The starting design was a 75-residue helical minibinder that lay with its second helix against the target, an SRPBCC domain-containing protein. Every structure and effect described here came from computational prediction, not measurement.

Target: MTTTTSNSNAEQTRELVITRTFDAPRNLVYKAWTDPAQLAKWFGPNQFTIPVCELDVRPGGAILIHIMGPEGDVYPMKGEFQEVEPPERLVFTSAAYASVDGPLLLEDRTTVTLAEDNGKTTLTMHAVVTKATPGAEGALAGMEQGWNETLDKLADHLAKI

Starting design: MVKIEEIKKMNREERKKTLKKMYAMSRAMAMFGAGDFFEQLKEEVLESGNEDNIKVFESLEEIYAEVVEEAKENQ

This is the structural model for those sequences.
């Protein structure tokens, strides 16, 4: 894992790189990321569900995901695809909100690349926090844990399809 | 984010409910880079230097530990 942190007067830049190998061909991993019905089954940390998942998978296409916690509160994520290169690359932005009508907490840009070798797929995820509301920024370890839980759920999802 | 002054007005059950929501929000937003909101509250309380608020926050730490432990039991 490699991280880069920069300081500014307005905000701190945070980034995370995670690499995972899945026992699935690349086209299935790509579909799990780009089919809203599939993404809704695995995205989010443990015990969270996705009651709304809308993806327009093309450059400039909109992303709307509602992440619902175990207590029933909903945290919207609204975003946009920047690059779509099937079956190997996605770049998208996202803006995460405290509630449906609540304030913006963070914006980030995420790059997912997929490389297939011997019937397995190595996924590299590079997430960069591009804007954080003052007081909302967090430790890289928490970001890493959340993504590891999410990617564990992806592995479980892929094993069932 | 909830302020310590609002929490001071709550009974234990209301505090635990509030902390459950705070923990869930922290987990939901961590993957996008957001901080632990309970730790942010701690930093604000300590920076204020208000002794009453510090004592209240110390009692919240016990409740928060219960919240976190209960969440782990459901995983």
């Amino acid at each position: 894992m490699t991280t880069t942190t920069s300081n500014s007067n307005a905000e701190q830049t945070r980034e995370l790189v995670i690499t995972r190998t899945f026992d699935a061909p690349r086209n299935l991993v790509y579909k799990a990321w780009t089919d809203p019905a599939q993404l809704a089954k695995w995205f989010g940390p443990n015990q969270f569900t996705i009651p709304v998942c809308e993806l327009d998978v093309r450059p400039g296409g909109a992303i709307l995901i509602h992440i619902m916690g175990p207590e029933g509160d909903v945290y919207p994520m609204k975003g946009e695809f920047q690059e779509v290169e099937p079956p190997e690359r996605l770049v998208f932005t996202s803006a995460a909100y405290a509630s449906v009508d609540g304030p913006l907490l963070l914006e980030d840009r995420t790059t997912v690349t997929l490389a297939e070798d011997n019937g397995k797929t190595t996924l590299t995820m590079h997430a960069v926090v591009t804007k954080a509301t003052p007081g909302a920024e967090g430790a890289l370890a928490g970001m890493e844990q959340g993504w590891n839980e999410t990617l564990d759920k992806l592995a479980d999802h892929l094993a069932k399809i | 984010m909830v302020k310590i002054e609002e929490i001071k007005k709550m009974n234990r059950e209301e505090r635990k409910k509030t902390l459950k929501k705070m923990y869930a929000m922290s987990r939901a937003m961590a993957m996008f880079g957001a901080g632990d909101f309970f730790e942010q509250l701690k930093e604000e309380v300590l920076e204020s230097g208000n002794e009453d608020n510090i004592k209240v926050f110390e009692s919240l730490e016990e409740i928060y530990a219960e919240v976190v432990e209960e969440a782990k039991e459901n995983q």

On that helix, Ala28, Met29, Met31 and Phe32 met a largely hydrophobic target surface that included Phe43, Phe48, Tyr75, Ala96 and Trp147, while Arg27 formed a salt bridge with target Glu149. The following loop made backbone hydrogen bonds to target Ala136 and Gly138, and the binder's C-terminal end reached target Gln47. Each variant was built on, and compared with, the best design so far, called the baseline.

The first mutation, Ala30Ile, replaced a helix 2 residue that rested on target Gly142 and shared a backbone hydrogen bond with Met143. The variant ranked higher and became the baseline. Ile30 kept only the Gly142 contact, but its neighbours gained packing against target Gly44, Ser94 and Tyr97, suggesting that the helix had settled more favourably.

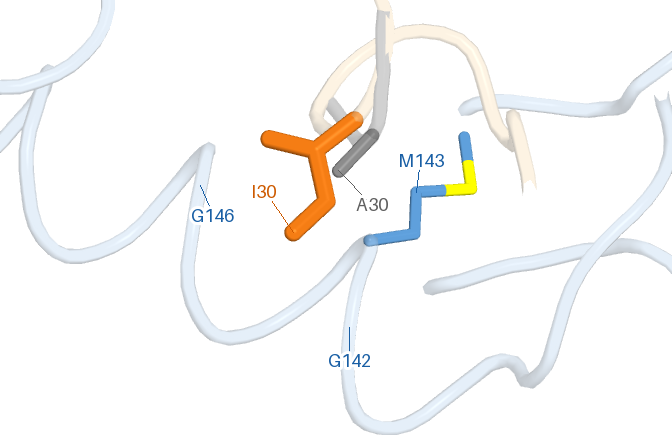
Ala30Ile, with the old side chain in gray, the new one in orange, and target Gly142, Met143 and Gly146 in blue. The close-ups each come from a single predicted structure, whose polar contacts are dashed; the text counts only contacts that most of the models share.

Phe37Ile removed a helix 3 ring that lay against target Leu105 and Ala136. Predicted binding was reduced. Isoleucine found no lasting contact, probably because it was too short to span the gap.

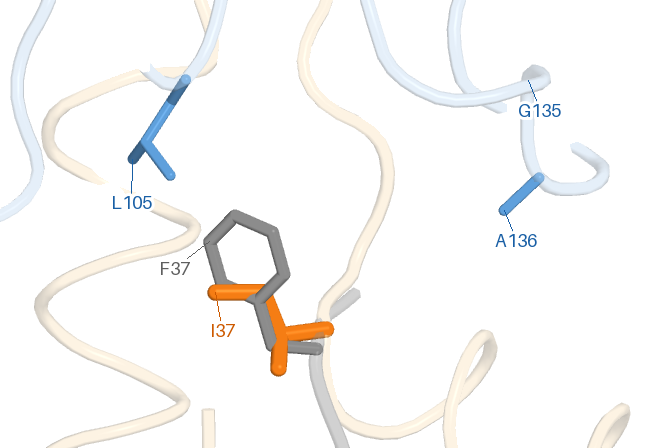
Phe37Ile beside target Leu105, Gly135 and Ala136.

Met25Ile, Ala28Gly and Gln75Leu came together. Met25 had touched target Tyr75 and Ala98, Ala28 had sat against Phe48 and Tyr75, and the binder's terminal Gln75 had grazed Gln47. The variant ranked far lower. Ile25 kept its partners and added target Leu105, and Leu75 leaned on Gln47, but Gly28 made only faint contact. Losing the alanine methyl may have loosened both packing and helix, although that mutation was not isolated.

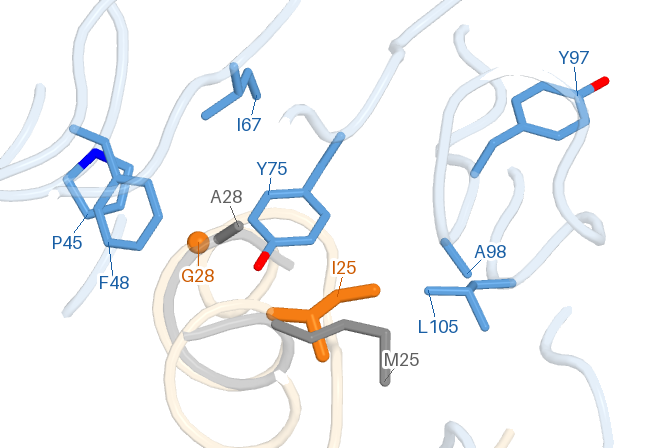
Met25Ile and Ala28Gly near target Phe48, Tyr75, Ala98 and Leu105.

Ala28Phe put a ring where the methyl had met target Phe48 and Tyr75. It was predicted to be severely damaging. Phe28 touched target Phe48 and Ile67, while binder Met29 lost hold of Tyr75 and Tyr97. The space seemed too tight for a large side chain.

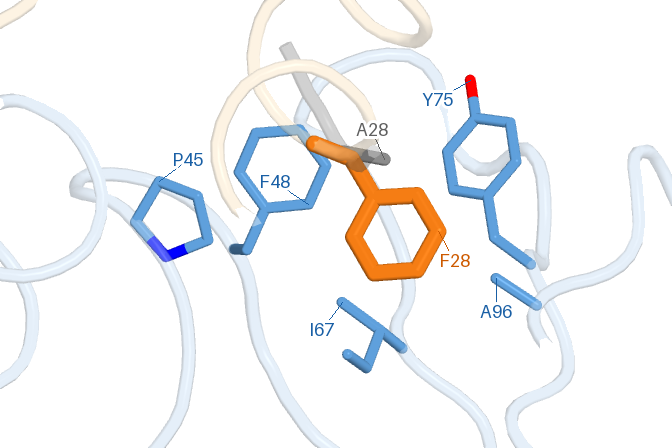
Ala28Phe among target Phe48, Ile67 and Tyr75.

Met29Gln, Ile30Lys and Phe32Tyr made the end of helix 2 more polar. On the target, Met29 had covered Tyr75, Ala96 to Ala98 and Leu105, Ile30 had touched Gly142, and Phe32 had filled a pocket including Phe43, Ile67 and Met77. Predicted binding was sharply reduced. Gln29 hydrogen-bonded to the target's Tyr97 backbone but shed most of its packing, Lys30 added Gly146, and Tyr32 gained Leu106 while losing Phe43, Ser94 and Asp108. Poorer hydrophobic burial was plausible, with no single mutation identifiable as the cause.

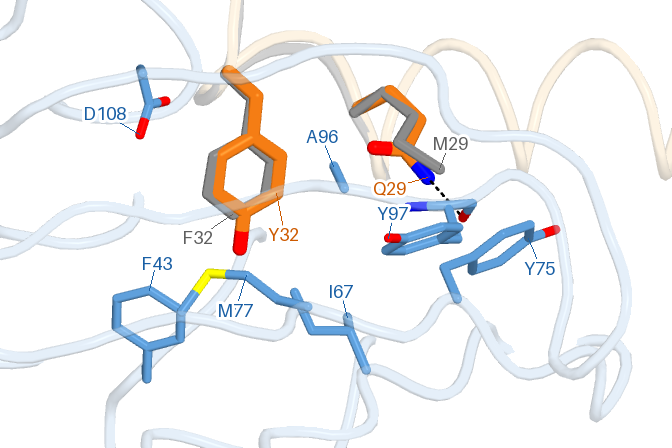
Phe32Tyr and Met29Gln with target Phe43, Ile67, Tyr75, Met77 and Tyr97.

Ile30Gly stripped away the side chain lying on target Gly142. This variant ranked lower. The backbone bond to target Met143 returned, but contacts with Gly142, Gly44, Ser94 and Tyr97 disappeared. Glycine offered little surface and may have made the helix more flexible.

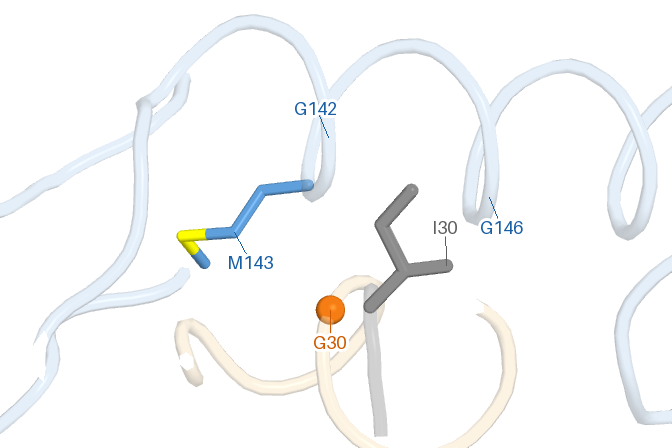
Ile30Gly opposite target Gly142, Met143 and Gly146.

Ala34Gly altered the loop after helix 2, where alanine only brushed target Leu106 and Ala136 to Gly138. Predicted binding was improved, and the mutation joined Ala30Ile in the baseline. Gly34 made the same light contacts, while binder Met29 and Phe32 both reached target Leu106, giving up Tyr97 and Phe43 respectively. Glycine's backbone freedom may have eased the turn out of the helix.

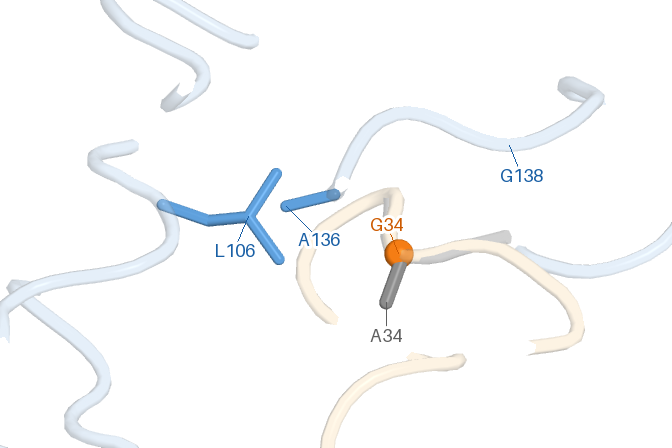
Ala34Gly near target Leu106, Ala136 and Gly138.

Phe32Val shrank the residue seated among target Ile67, Met77, Ser94, Ala96, Leu106 and Asp108. The variant ranked much lower. It could not be placed reliably on the target, so new contacts were unknown; valine was presumably too small to fill the pocket.

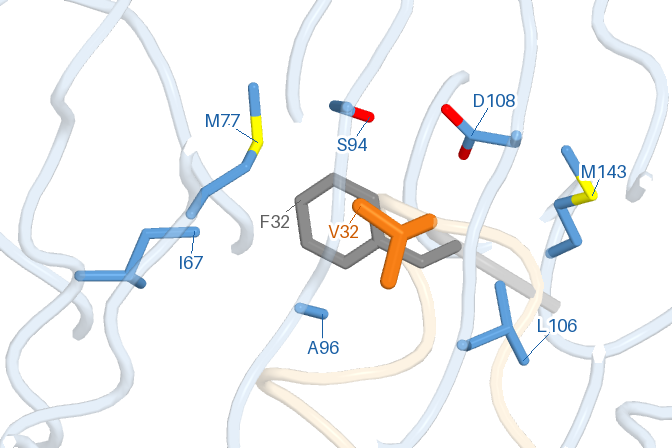
Phe32Val with target Ile67, Met77, Ala96 and Leu106.

Phe32Ile offered the same strand-lined pocket a somewhat larger aliphatic group than valine. It too was predicted to be highly damaging. Ile32 retained target Ala96, Leu106 and Asp108 but missed Ile67, Met77 and Ser94. Hydrophobicity alone apparently could not replace the ring's reach and flat shape.

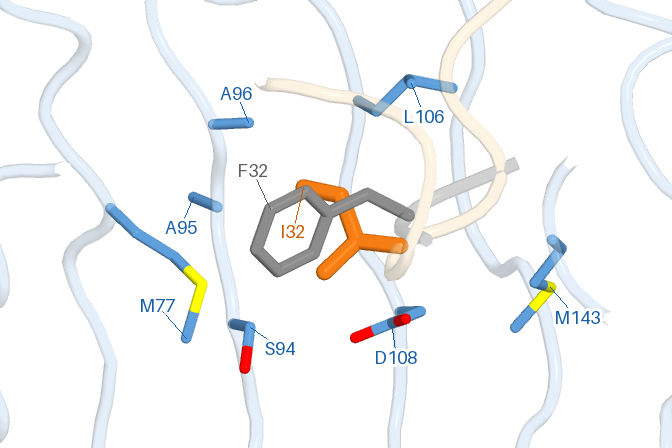
Phe32Ile amid target Met77, Ser94, Ala96, Leu106 and Asp108.

Met31Tyr changed a side chain enclosed by target Phe43, Gly44, Gly146, Trp147 and Thr150. Predicted binding was greatly reduced. No dependable arrangement of the complex emerged, perhaps because a rigid phenol could not follow the space that flexible methionine had occupied.

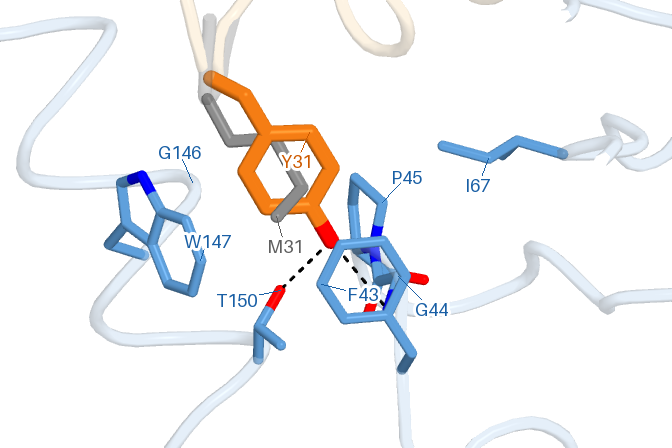
Met31Tyr with target Phe43, Gly146, Trp147 and Thr150.

The next variant combined Lys21Arg, Ile30Ala and Glu73Ala. Lys21 had skimmed target Asp73 and Tyr75, Ile30 had rested on Gly142, and binder Glu73, in helix 4, had no regular target partner. The combination was predicted to be advantageous, and all three mutations entered the baseline. Arg21 lay against target Glu71 and formed a salt bridge with Asp73, Ala30 still touched Gly142, and binder Ala73 stayed off the interface. Arginine's reach toward the acidic patch was a likely contributor, though it was never tested alone.

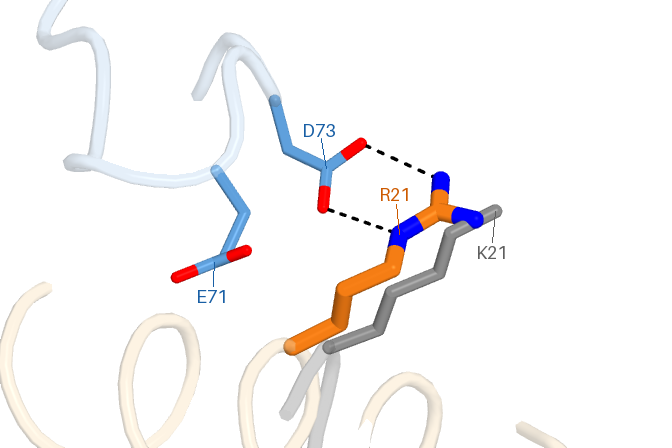
Lys21Arg beside target Glu71 and Asp73.

Ala30Arg lengthened the restored alanine on target Gly142. Predicted binding was essentially unchanged, and the baseline kept alanine. Arg30 also reached target Gly146, while other contacts were both gained and lost. The site seemed open enough to accommodate a long, charged side chain.

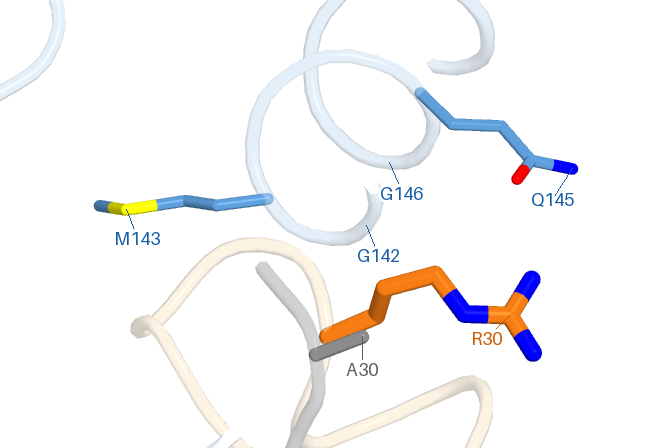
Ala30Arg along target Gly142, Gln145 and Gly146.

Met31His replaced the methionine held by target Phe43 to Pro45, Gly146, Trp147 and Thr150. It ranked far below the baseline. Yet histidine kept all those partners and added hydrogen bonds to Thr150 and the Gly146 backbone, while binder Phe32 lost target Asp108. The contacts did not explain so large a drop; burying a polar ring may have cost more than the bonds repaid.

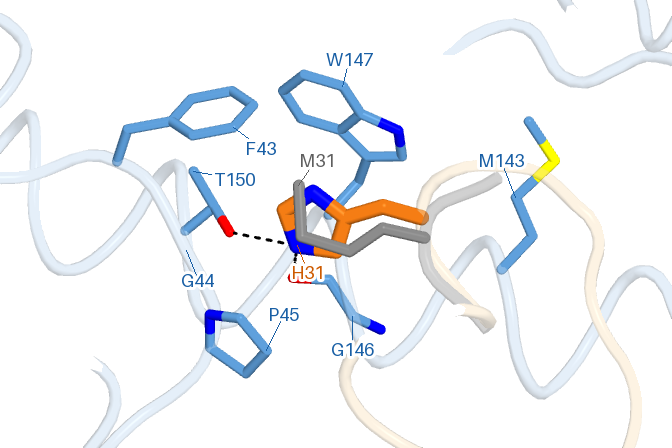
Met31His among target Phe43, Gly146, Trp147 and Thr150.

Lys20Leu, Arg21Leu and Gly33Leu introduced three leucines. Both basic residues had touched target Glu71, Arg21 had paired with Asp73, and Gly33 had bonded backbone to backbone with Gly138. Together they were predicted to be very damaging. The binder's placement became uncertain. Lost charge pairing or crowding at the turn could have been responsible, but the two could not be separated.

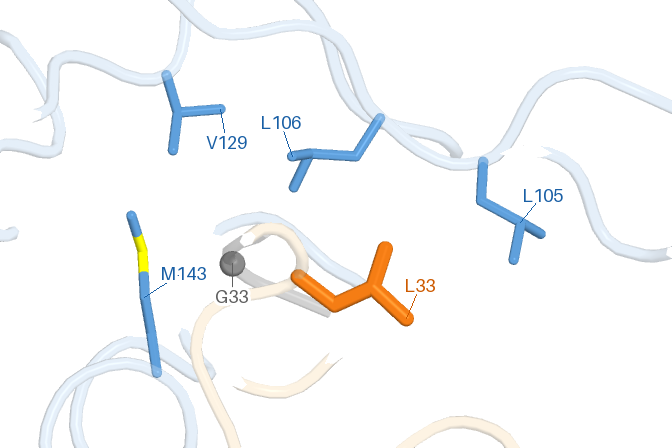
Gly33Leu with target Leu105, Leu106, Val129 and Met143.

Met29Ile put a branched side chain where methionine had spanned target Tyr75, Ala96, Leu105 and Leu106. The variant ranked lower. Ile29 held only the two leucines, suggesting that methionine's length was needed to cross this patch.

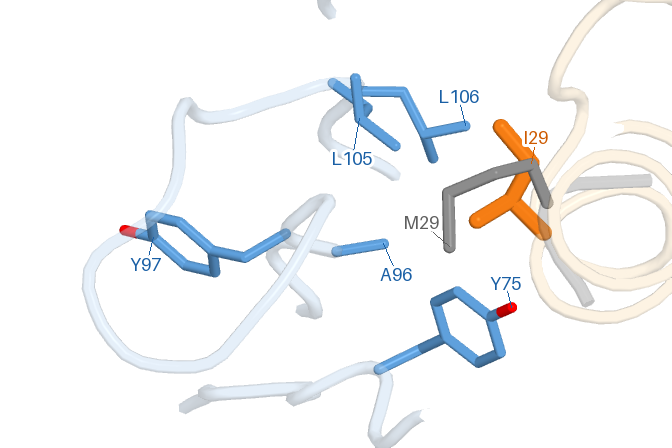
Met29Ile facing target Tyr75, Ala96, Leu105 and Leu106.

Ala28Pro changed the helical residue nestled against target Phe48 and Tyr75. Predicted binding was strongly reduced. The binder shifted, bringing Pro28 against target Pro45, Gln145 and Glu149 and breaking the salt bridge from Arg21 to target Asp73. Proline, which lacks a backbone amide hydrogen, probably distorted the helix.

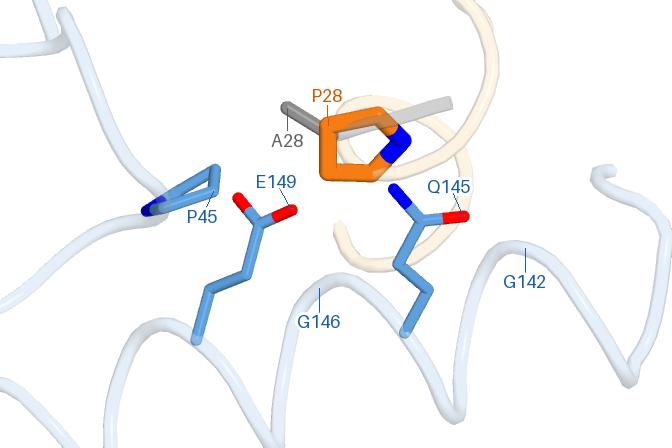
Ala28Pro near target Pro45, Gln145 and Glu149, with the old binder laid onto the new pose.

Met31Phe, Val67Ala and Asn74Glu were made together. Met31 had occupied the pocket by target Phe43 and Trp147; in helix 4, Val67 had no consistent target contact, and the Asn74 backbone had bonded to target Gln47. This variant ranked far lower. Phe31 traded target Pro45 for Ile67, and Glu74 lost the hydrogen bond and sat near the like-charged target Glu71. A poorly fitting ring, repulsion or weaker packing within the binder could each have contributed.

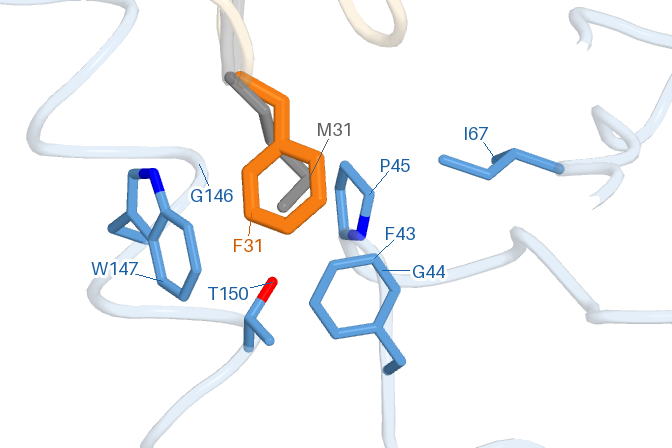
Met31Phe among target Phe43, Pro45, Ile67 and Trp147.

The best design overall was the baseline carrying Lys21Arg, Ala34Gly and Glu73Ala, with position 30 back at its original alanine. It ranked far higher than the start, and its interface was predicted with confidence.

Final design: MVKIEEIKKMNREERKKTLKRMYAMSRAMAMFGGGDFFEQLKEEVLESGNEDNIKVFESLEEIYAEVVEEAKANQ

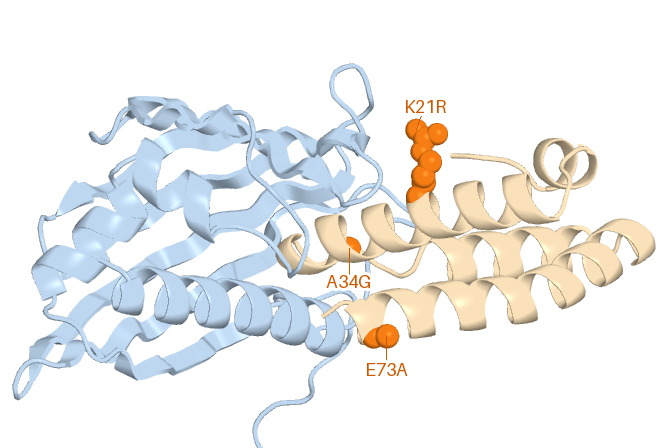
The final complex, with the target in pale blue, the binder in pale orange, and side chains that differ from the start as orange spheres.

Against this target, the predictions favoured a helix with closely fitted hydrophobic side chains. Binder position 32 preferred phenylalanine to smaller aliphatic groups in the pocket by target Ile67 and Met77. Position 31 preferred flexible methionine beside target Phe43 and Trp147, and every variant with a ring there ranked far lower, even one with extra hydrogen bonds. Position 29 suited methionine's length, position 28 a small, helix-friendly alanine, and position 37 phenylalanine over isoleucine. Position 30 was more permissive, accepting alanine, isoleucine or arginine, though not glycine.

Around that core, the favoured design placed Arg21 against target Glu71 and Asp73, kept Met25 on target Tyr75 and Arg27 paired with target Glu149, and ran a loop of glycines at 33 to 35 along the target's backbone. The predictions argued against bulk or proline at 28, shorter branched residues at 29, 32 and 37, and polar groups in the hydrophobic pockets.